Interviewer: Which surface of NrdH-redoxin, a small redox protein, does this antibody Fv cover at the outset? These are the sequences, each chain numbered straight through from its first residue.

Target, NrdH-redoxin from Hahellaceae: MKKLCFIVLAIVAYQHWDTVQELLRPPPAMAADPGEVILFATSWCGYCAQTRSLLEREGIDYLEYDIETSAEGLEKFKALGGRGVPVLQVDNSVVYGYSERKMKALLFQ

Starting antibody, heavy-chain and light-chain: VH: EVQLVESGGGLVQPGGSLRLSCAASGYTFSDYFIHWVRQAPGKGLEWVGMIYVGDGDTRFNPNFKDRFTISADTSKNTAYLQMNSLRAEDTAVYYCATSFDDTRALDYWGQGTLVTVSS VL: DIQMTQSPSSLSASVGDRVTITCKSSQSIYSYVYGKDALAWYQQKPGKAPKLLIYWASTLQSGVPSRFSGSGSGTDFTLTISSLQPEDFATYYCQQSLKIPATFGQGTKVEIK

Structure prediction before any mutation:
């Protein structure tokens, strides 16, 4: 009796695999339309490392400039009015300094 | 009081592997970088790499990237240097060190552990 | 890589002498982000780990005697010991931390006459 119920439940789950997958599907990540995501950072910066971890954990593709070794990165950083690191640019919007809340808000509008 | 204690050094054959440990105390381990620096007998200091403990982000001296990995276990307040494919030129005292906030330097060092790679 | 070259390789001096050690980087190590040069000085005594003396070229680490000072900018840096003491017998290293890999000078051994 119990073995037969398990087999029937397994068959029903397999036959409705699309439905089972839909029920087990994690909520879609709030799709940011991150267009261009740029991280301005330095190598020994702990908050910069935390920002990388956030972006990588959320599956966000990004370009990183080390503004101490990249002339292009430094020029863009200054143009954004950057004064310290990290600076995260998403399209035309910018988060100055580390704030997971502000960064997520920008990435997943 | 900040303390770093290395362990796991010893004698190993060429081509062998060894894992060094760096046990940390006296500060919030996950908030800062741990660096590995080595010194061959009678020689100067060579930076091996670093890990931001809180997220596992690593940076390496390119000379070691293919053979060495750095990791950390926050539950044990311990960082690790995994060394593979060891060569005679890897014989050195290996130090771990912290870098705190805005010093941009190696604030505190352990006393080192000797690794000898010899046939 | 940024090469760090120290001078002299060794020196002998008497207690009370003013000692100067120089460090030259192969390129600028100035950080525009922090407005400072990413240069540190370390002291290492035989059989011991290095000890941080100076960071950001001229900032004295806590607990380091005030006879130690750092100066310089760009590519040329100096560690000065204003009045050498017997406990200052050691090897001194400079280090840049602007560019990965961080690199050290070859060291300067200071011997007390």

Designer: It covers a loop centred on the target's Trp44, the helix running on from it through Ala49 and Arg52, and a second patch around Glu68 and Leu74. The heavy-chain handles most of the first area, the light-chain most of the second. Structures and effects alike are calculated from modelled interfaces; none is measured by experiment. The starting antibody is the first reference, and a design replaces it only if its predicted binding is better.

Interviewer: The first design combines heavy-chain F33T with light-chain Y32A and Y34L. What do the old residues touch?

Designer: Phe33, in CDR-H1, lies against the target's Trp44, Cys45 and Gly46. In CDR-L1, Tyr32 meets Leu74, while Tyr34 makes only marginal contact with Thr42, Glu68 and Val85. The design is predicted to diminish binding greatly, so the reference stays. The model gives no placement reliable enough to read new contacts from. Losing the aromatic ring at heavy-chain position 33 is a plausible cost, but the three substitutions cannot be separated.

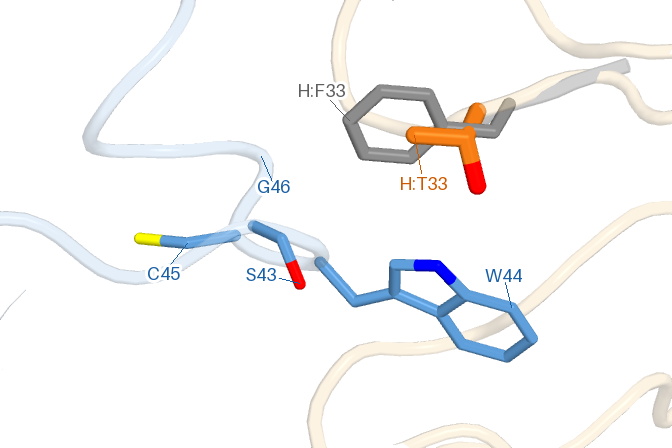
Heavy-chain F33T beside target residues Ser43, Trp44, Cys45 and Gly46, with the old side chain in gray, the new one in orange and the target in blue. Throughout, dashed lines are the polar contacts of just the one model drawn; only those that persist from model to model count as bonds in the text.

Interviewer: What about heavy-chain D55I alone?

Designer: Asp55 sits in CDR-H2 against the target's Ser53. Predicted affinity is higher with isoleucine, and this design becomes the reference. Ile55 touches Gln50 instead, and light-chain Tyr32 now also reaches Phe77 and Lys78, although heavy-chain Tyr52 loses its contact and hydrogen bond with Gln50. Perhaps it helps to remove a charge that has no opposite partner among its contacts.

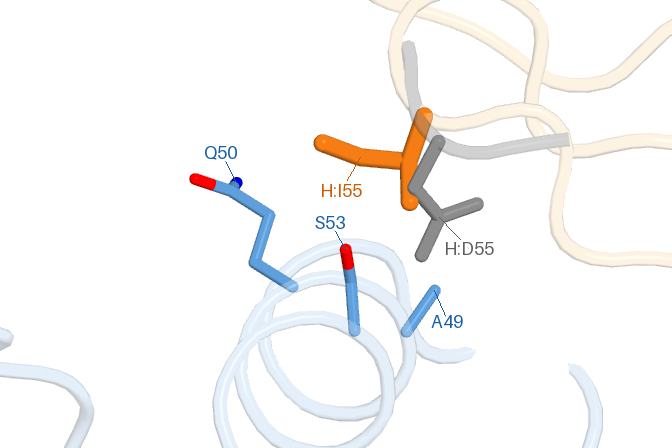
Heavy-chain D55I near target residues Ala49, Gln50 and Ser53.

Interviewer: With Ile55 in place, consider heavy-chain R104L with light-chain Y32K and L98G.

Designer: Arg104, in CDR-H3, touches the target's Trp44 and forms a salt bridge with Glu68. Light-chain Tyr32 contacts Leu74, Phe77 and Lys78, and Leu98, in CDR-L3, rests on Glu68. Together the substitutions are predicted to cut binding sharply, and the reference is unchanged. Again the modelled pose is too uncertain to assign new contacts. Leucine cannot replace arginine's positive charge opposite Glu68, which may be part of the loss; the individual shares are unknown.

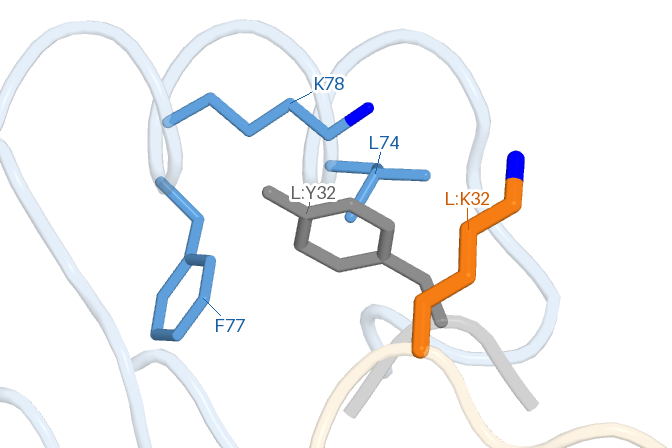
Light-chain Y32K near target residues Leu74, Phe77 and Lys78.

Interviewer: And heavy-chain L106I with light-chain S31T and V33P?

Designer: Leu106, in CDR-H3, packs against the target's Trp44. In CDR-L1, Ser31 touches and hydrogen-bonds to Glu68, and Val33 contacts Ile67. Predicted affinity is much lower, so the design is set aside. Thr31 and Pro33 keep those light-chain contacts, but Ile106 only grazes Trp44 and heavy-chain Ser99 loses it. A weaker hold on Trp44 may contribute, though no single substitution can be blamed.

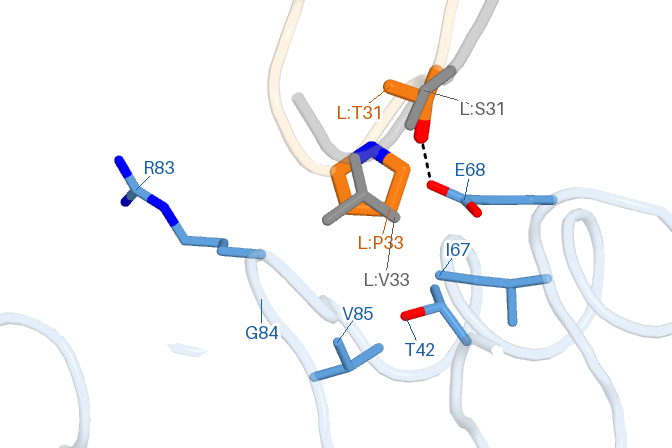
Light-chain V33P and S31T near target residues Thr42, Ile67, Glu68, Arg83, Gly84 and Val85.

Interviewer: Now heavy-chain D57H on its own.

Designer: Asp57, in CDR-H2, touches the target's Ala49 and forms a salt bridge with Arg52. The histidine design is predicted to diminish binding by a wide margin, leaving the reference as it is. His57 contacts Arg52 and Ser53 and hydrogen-bonds to Glu56. Elsewhere, heavy-chain Arg59 loses a salt bridge with Glu64, and light-chain Tyr32 loses Phe77 and Lys78. Giving up aspartate's negative charge opposite Arg52 could hurt, but the contacts do not fully explain so large a drop.

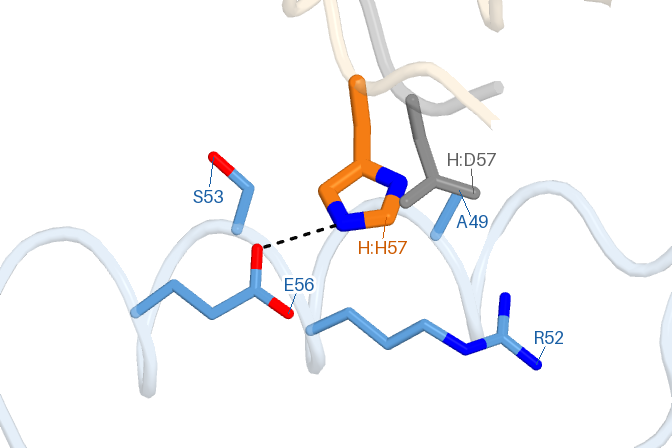
Heavy-chain D57H near target residues Ala49, Arg52, Ser53 and Glu56.

Interviewer: Take heavy-chain D101G with light-chain Y32L and V33F, still against the Ile55 reference.

Designer: Asp101, in CDR-H3, has no steady contact with the target. Light-chain Tyr32 touches Leu74, Phe77 and Lys78, and Val33 touches Ile67. The combination is predicted to boost binding and becomes the reference. Leu32 contacts Glu68, Thr69 and Ala71, with a backbone-to-backbone hydrogen bond to Glu68. Phe33 spans Ile67, Glu68, Leu74 and Phe77, while Gly101 still makes no steady contact. Phenylalanine's larger nonpolar surface probably suits Leu74 and Phe77, but the gain belongs to the set.

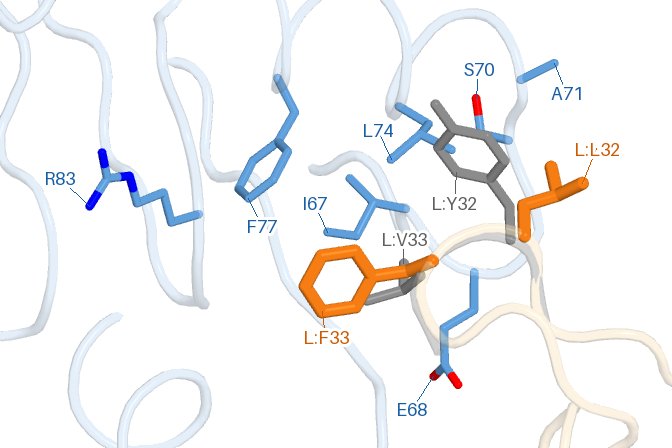
Light-chain Y32L and V33F, with the old binder laid onto the new pose, near target residues Ile67, Glu68, Ser70, Ala71, Leu74, Phe77 and Arg83.

Interviewer: Against that new reference, what do heavy-chain Y52I and L106F do with light-chain K99I?

Designer: Tyr52, in CDR-H2, touches the target's Gly46, Ala49 and Gln50 and hydrogen-bonds to Gln50. Leu106 contacts Trp44, and light-chain Lys99, in CDR-L3, contacts Thr69. Predicted affinity falls far below the reference, which is retained. Ile52 keeps only Gly46; Phe106 and Ile99 have no steady contacts. Heavy-chain Asp57 also loses its salt bridge with Arg52. Isoleucine is smaller than tyrosine and lacks its polar group, a possible factor among three.

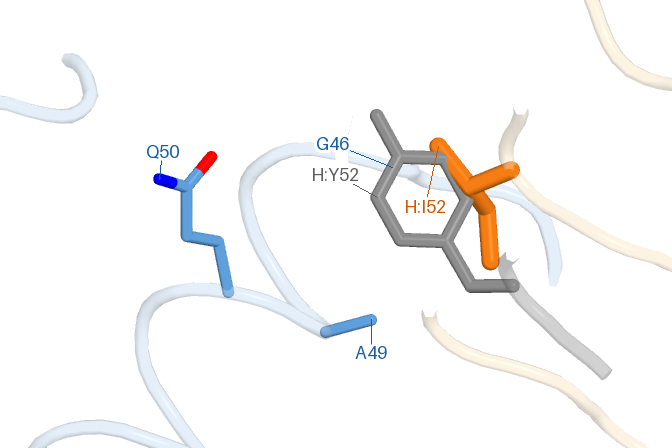
Heavy-chain Y52I near target residues Gly46, Ala49 and Gln50.

Interviewer: Heavy-chain D57H returns here, alone, in the newer reference. Does the setting matter?

Designer: Asp57 again touches the target's Ala49 and pairs with Arg52. This time predicted binding is essentially level, so aspartate stays in the reference. His57 contacts Ala49, Arg52 and Ser53 and hydrogen-bonds to Glu56. That new polar link may offset the lost salt bridge. The same substitution scores very differently in the earlier setting, so its effect seems to depend on the surrounding residues; the contacts do not show exactly how.

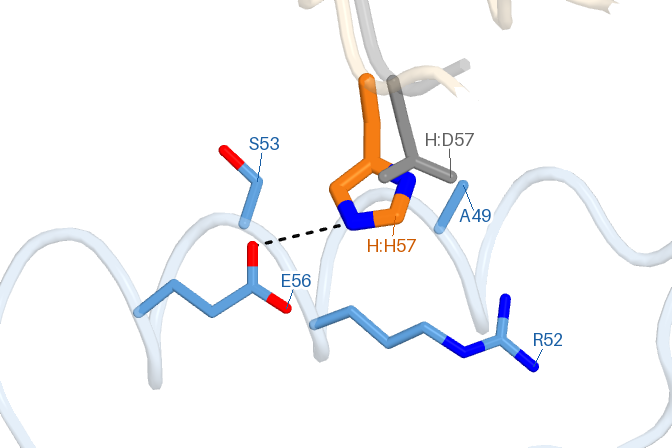
Heavy-chain D57H in the newer reference, near target residues Ala49, Arg52, Ser53 and Glu56.

Interviewer: What happens with light-chain L98F alone?

Designer: Leu98 contacts the target's Glu68 and Thr69. Phenylalanine is predicted to diminish binding severely, and the reference holds. Phe98 still touches both residues, light-chain Phe33 gains Thr42, and Leu32 loses Thr69. These small shifts do not account for the size of the loss; the bulkier ring may simply fit poorly.

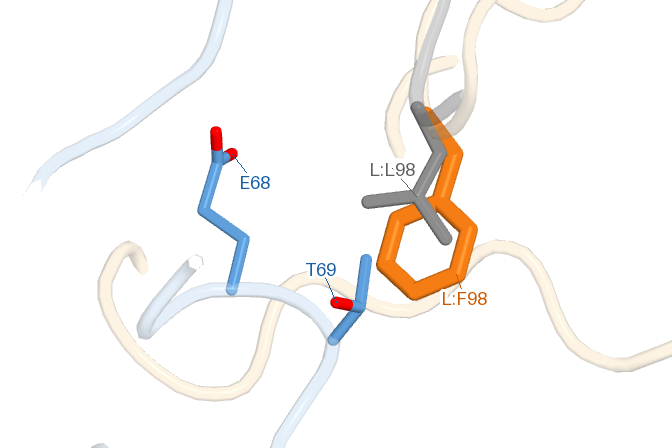
Light-chain L98F near target residues Glu68 and Thr69.

Interviewer: Now three heavy-chain substitutions: I55N, D57M and R104T.

Designer: Ile55 touches the target's Gln50. Asp57 touches Ala49 and pairs with Arg52, while Arg104 touches Trp44, hydrogen-bonds to Ser43 and pairs with Glu68. The design's predicted affinity is far lower, so none of the three is carried forward. Asn55 contacts Ser53 and hydrogen-bonds to the backbone of Ala49, Met57 keeps Ala49, and Thr104 keeps Trp44. Both salt bridges disappear because the new side chains are uncharged, a likely but unapportioned cost.

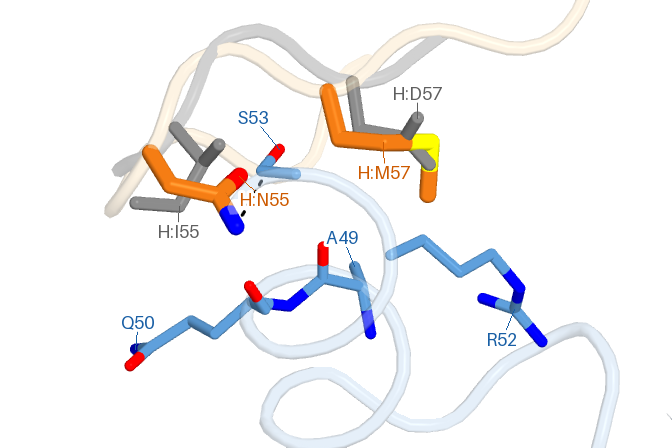
Heavy-chain I55N and D57M near target residues Ala49, Gln50, Arg52 and Ser53.

Interviewer: How does heavy-chain F33W compare?

Designer: Phe33 contacts the target's Trp44, Cys45 and Gly46. Tryptophan leaves predicted binding about the same, and phenylalanine remains in the reference. Trp33 touches Trp44, Cys45 and Ala49 and hydrogen-bonds to the backbone of Trp44, while light-chain Leu98 loses Glu68. Keeping an aromatic ring against Trp44 probably explains why the exchange is tolerated.

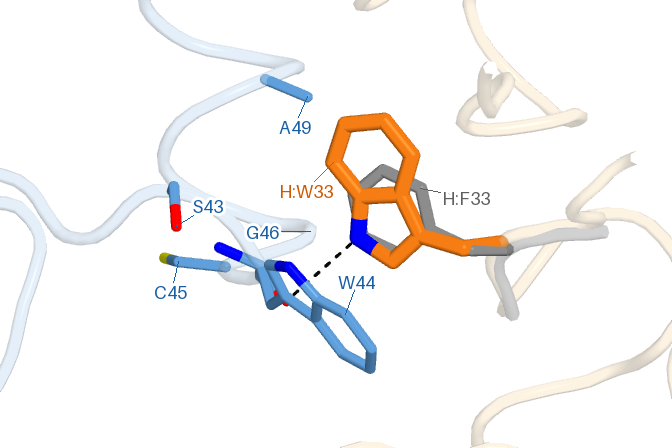
Heavy-chain F33W near target residues Ser43, Trp44, Cys45, Gly46 and Ala49.

Interviewer: And heavy-chain Y52L, by itself?

Designer: Tyr52 touches the target's Gly46, Ala49 and Gln50, with a hydrogen bond to Gln50. Leucine is predicted to weaken binding, clearly though not drastically, and the reference stands. Leu52 retains Gly46 and Ala49 but loses Gln50, and heavy-chain Met50 and Ser99 lose Trp44. Leucine lacks tyrosine's ring and polar group, which may account for the decline.

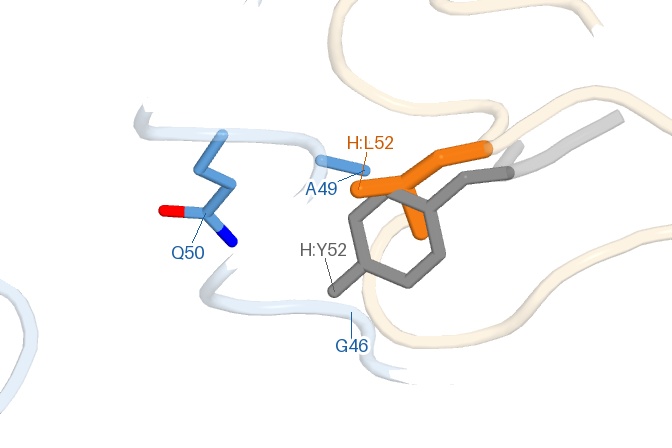
Heavy-chain Y52L near target residues Gly46, Ala49 and Gln50.

Interviewer: Then heavy-chain I55G and D57H are joined by light-chain T59N.

Designer: Ile55 touches the target's Gln50, and Asp57 touches Ala49 and pairs with Arg52. Light-chain Thr59, in CDR-L2, has no steady contact. Together they are predicted to boost binding, and this design becomes the reference. The backbones of Gly55 and His57 each hydrogen-bond to Ser53; His57 also contacts Ala49 and Arg52 and hydrogen-bonds to Glu56. Asn59 remains without steady contact. The added polar links may help, but D57H alone is neutral in the previous reference, and the other two are not tested separately.

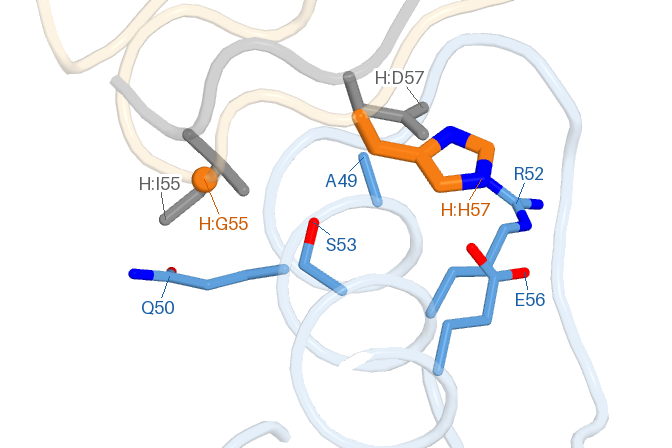
Heavy-chain D57H and I55G near target residues Ala49, Gln50, Arg52, Ser53 and Glu56.

Interviewer: Against this reference, what of heavy-chain F33P and R104T with light-chain S31Y?

Designer: Phe33 contacts the target's Trp44, Cys45, Gly46 and Ala49. Arg104 touches Trp44, hydrogen-bonds to Ser43 and pairs with Glu68, and light-chain Ser31 touches and hydrogen-bonds to Glu68. The design is predicted to bind far less well and is dropped. Its modelled placement is too doubtful to define replacement contacts. Losing both the ring at 33 and the charge at 104 is a plausible problem, but the contributions remain mixed.

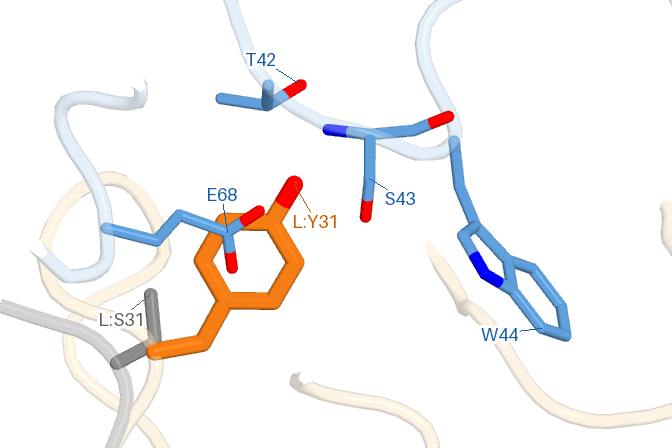
Light-chain S31Y, with the variant laid onto the earlier design's pose, near target residues Thr42, Ser43, Trp44 and Glu68.

Interviewer: So which design is best overall, and what does this target want from a binder?

Designer: The best is the reference carrying heavy-chain Gly55, His57 and Gly101 with light-chain Leu32, Phe33 and Asn59. Its predicted affinity is far higher than that of the starting antibody.

Best design, heavy-chain and light-chain: VH: EVQLVESGGGLVQPGGSLRLSCAASGYTFSDYFIHWVRQAPGKGLEWVGMIYVGGGHTRFNPNFKDRFTISADTSKNTAYLQMNSLRAEDTAVYYCATSFGDTRALDYWGQGTLVTVSS VL: DIQMTQSPSSLSASVGDRVTITCKSSQSIYSLFYGKDALAWYQQKPGKAPKLLIYWASNLQSGVPSRFSGSGSGTDFTLTISSLQPEDFATYYCQQSLKIPATFGQGTKVEIK

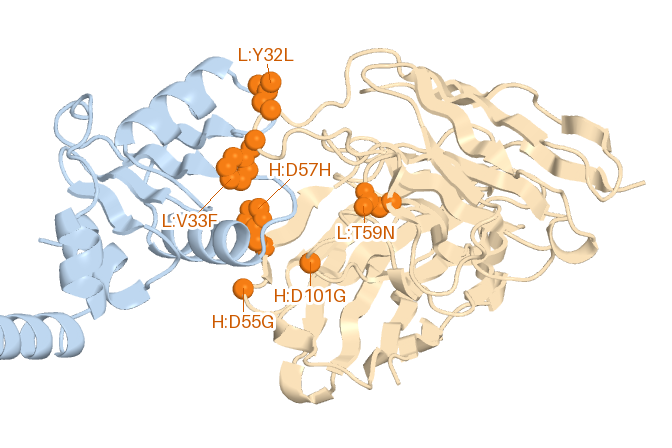
The whole final complex, with the target in pale blue, the binder in pale orange and the side chains that differ from the start as orange spheres.

Around the target's Trp44, the predictions favor an aromatic residue at heavy-chain position 33: phenylalanine and tryptophan score alike, while threonine and proline appear only in failing combinations. They also favor keeping Leu106 there, and Arg104, whose positive charge faces Glu68. Every design replacing either scores far worse, though always with other changes. Tyr52 suits the helix by Gly46 and Ala49; leucine alone is worse.

At heavy-chain position 55, isoleucine beats aspartate, and glycine belongs to a better combination; asparagine appears only in a failing one. Position 57 accepts aspartate or histidine, depending on its surroundings.

On the light-chain, Leu32 and Phe33 together suit the patch from Ile67 to Phe77, while alanine or lysine at 32 and proline at 33 occur only in failing sets. Ser31 is best kept beside Glu68, since its replacements also fail only in company. Leu98 is the firmer lesson: phenylalanine alone is strongly disfavored. The predictions therefore favor aromatic contact at Trp44, positive charge opposite Glu68 and nonpolar side chains toward Leu74 and Phe77, and they caution against extra bulk at light-chain position 98.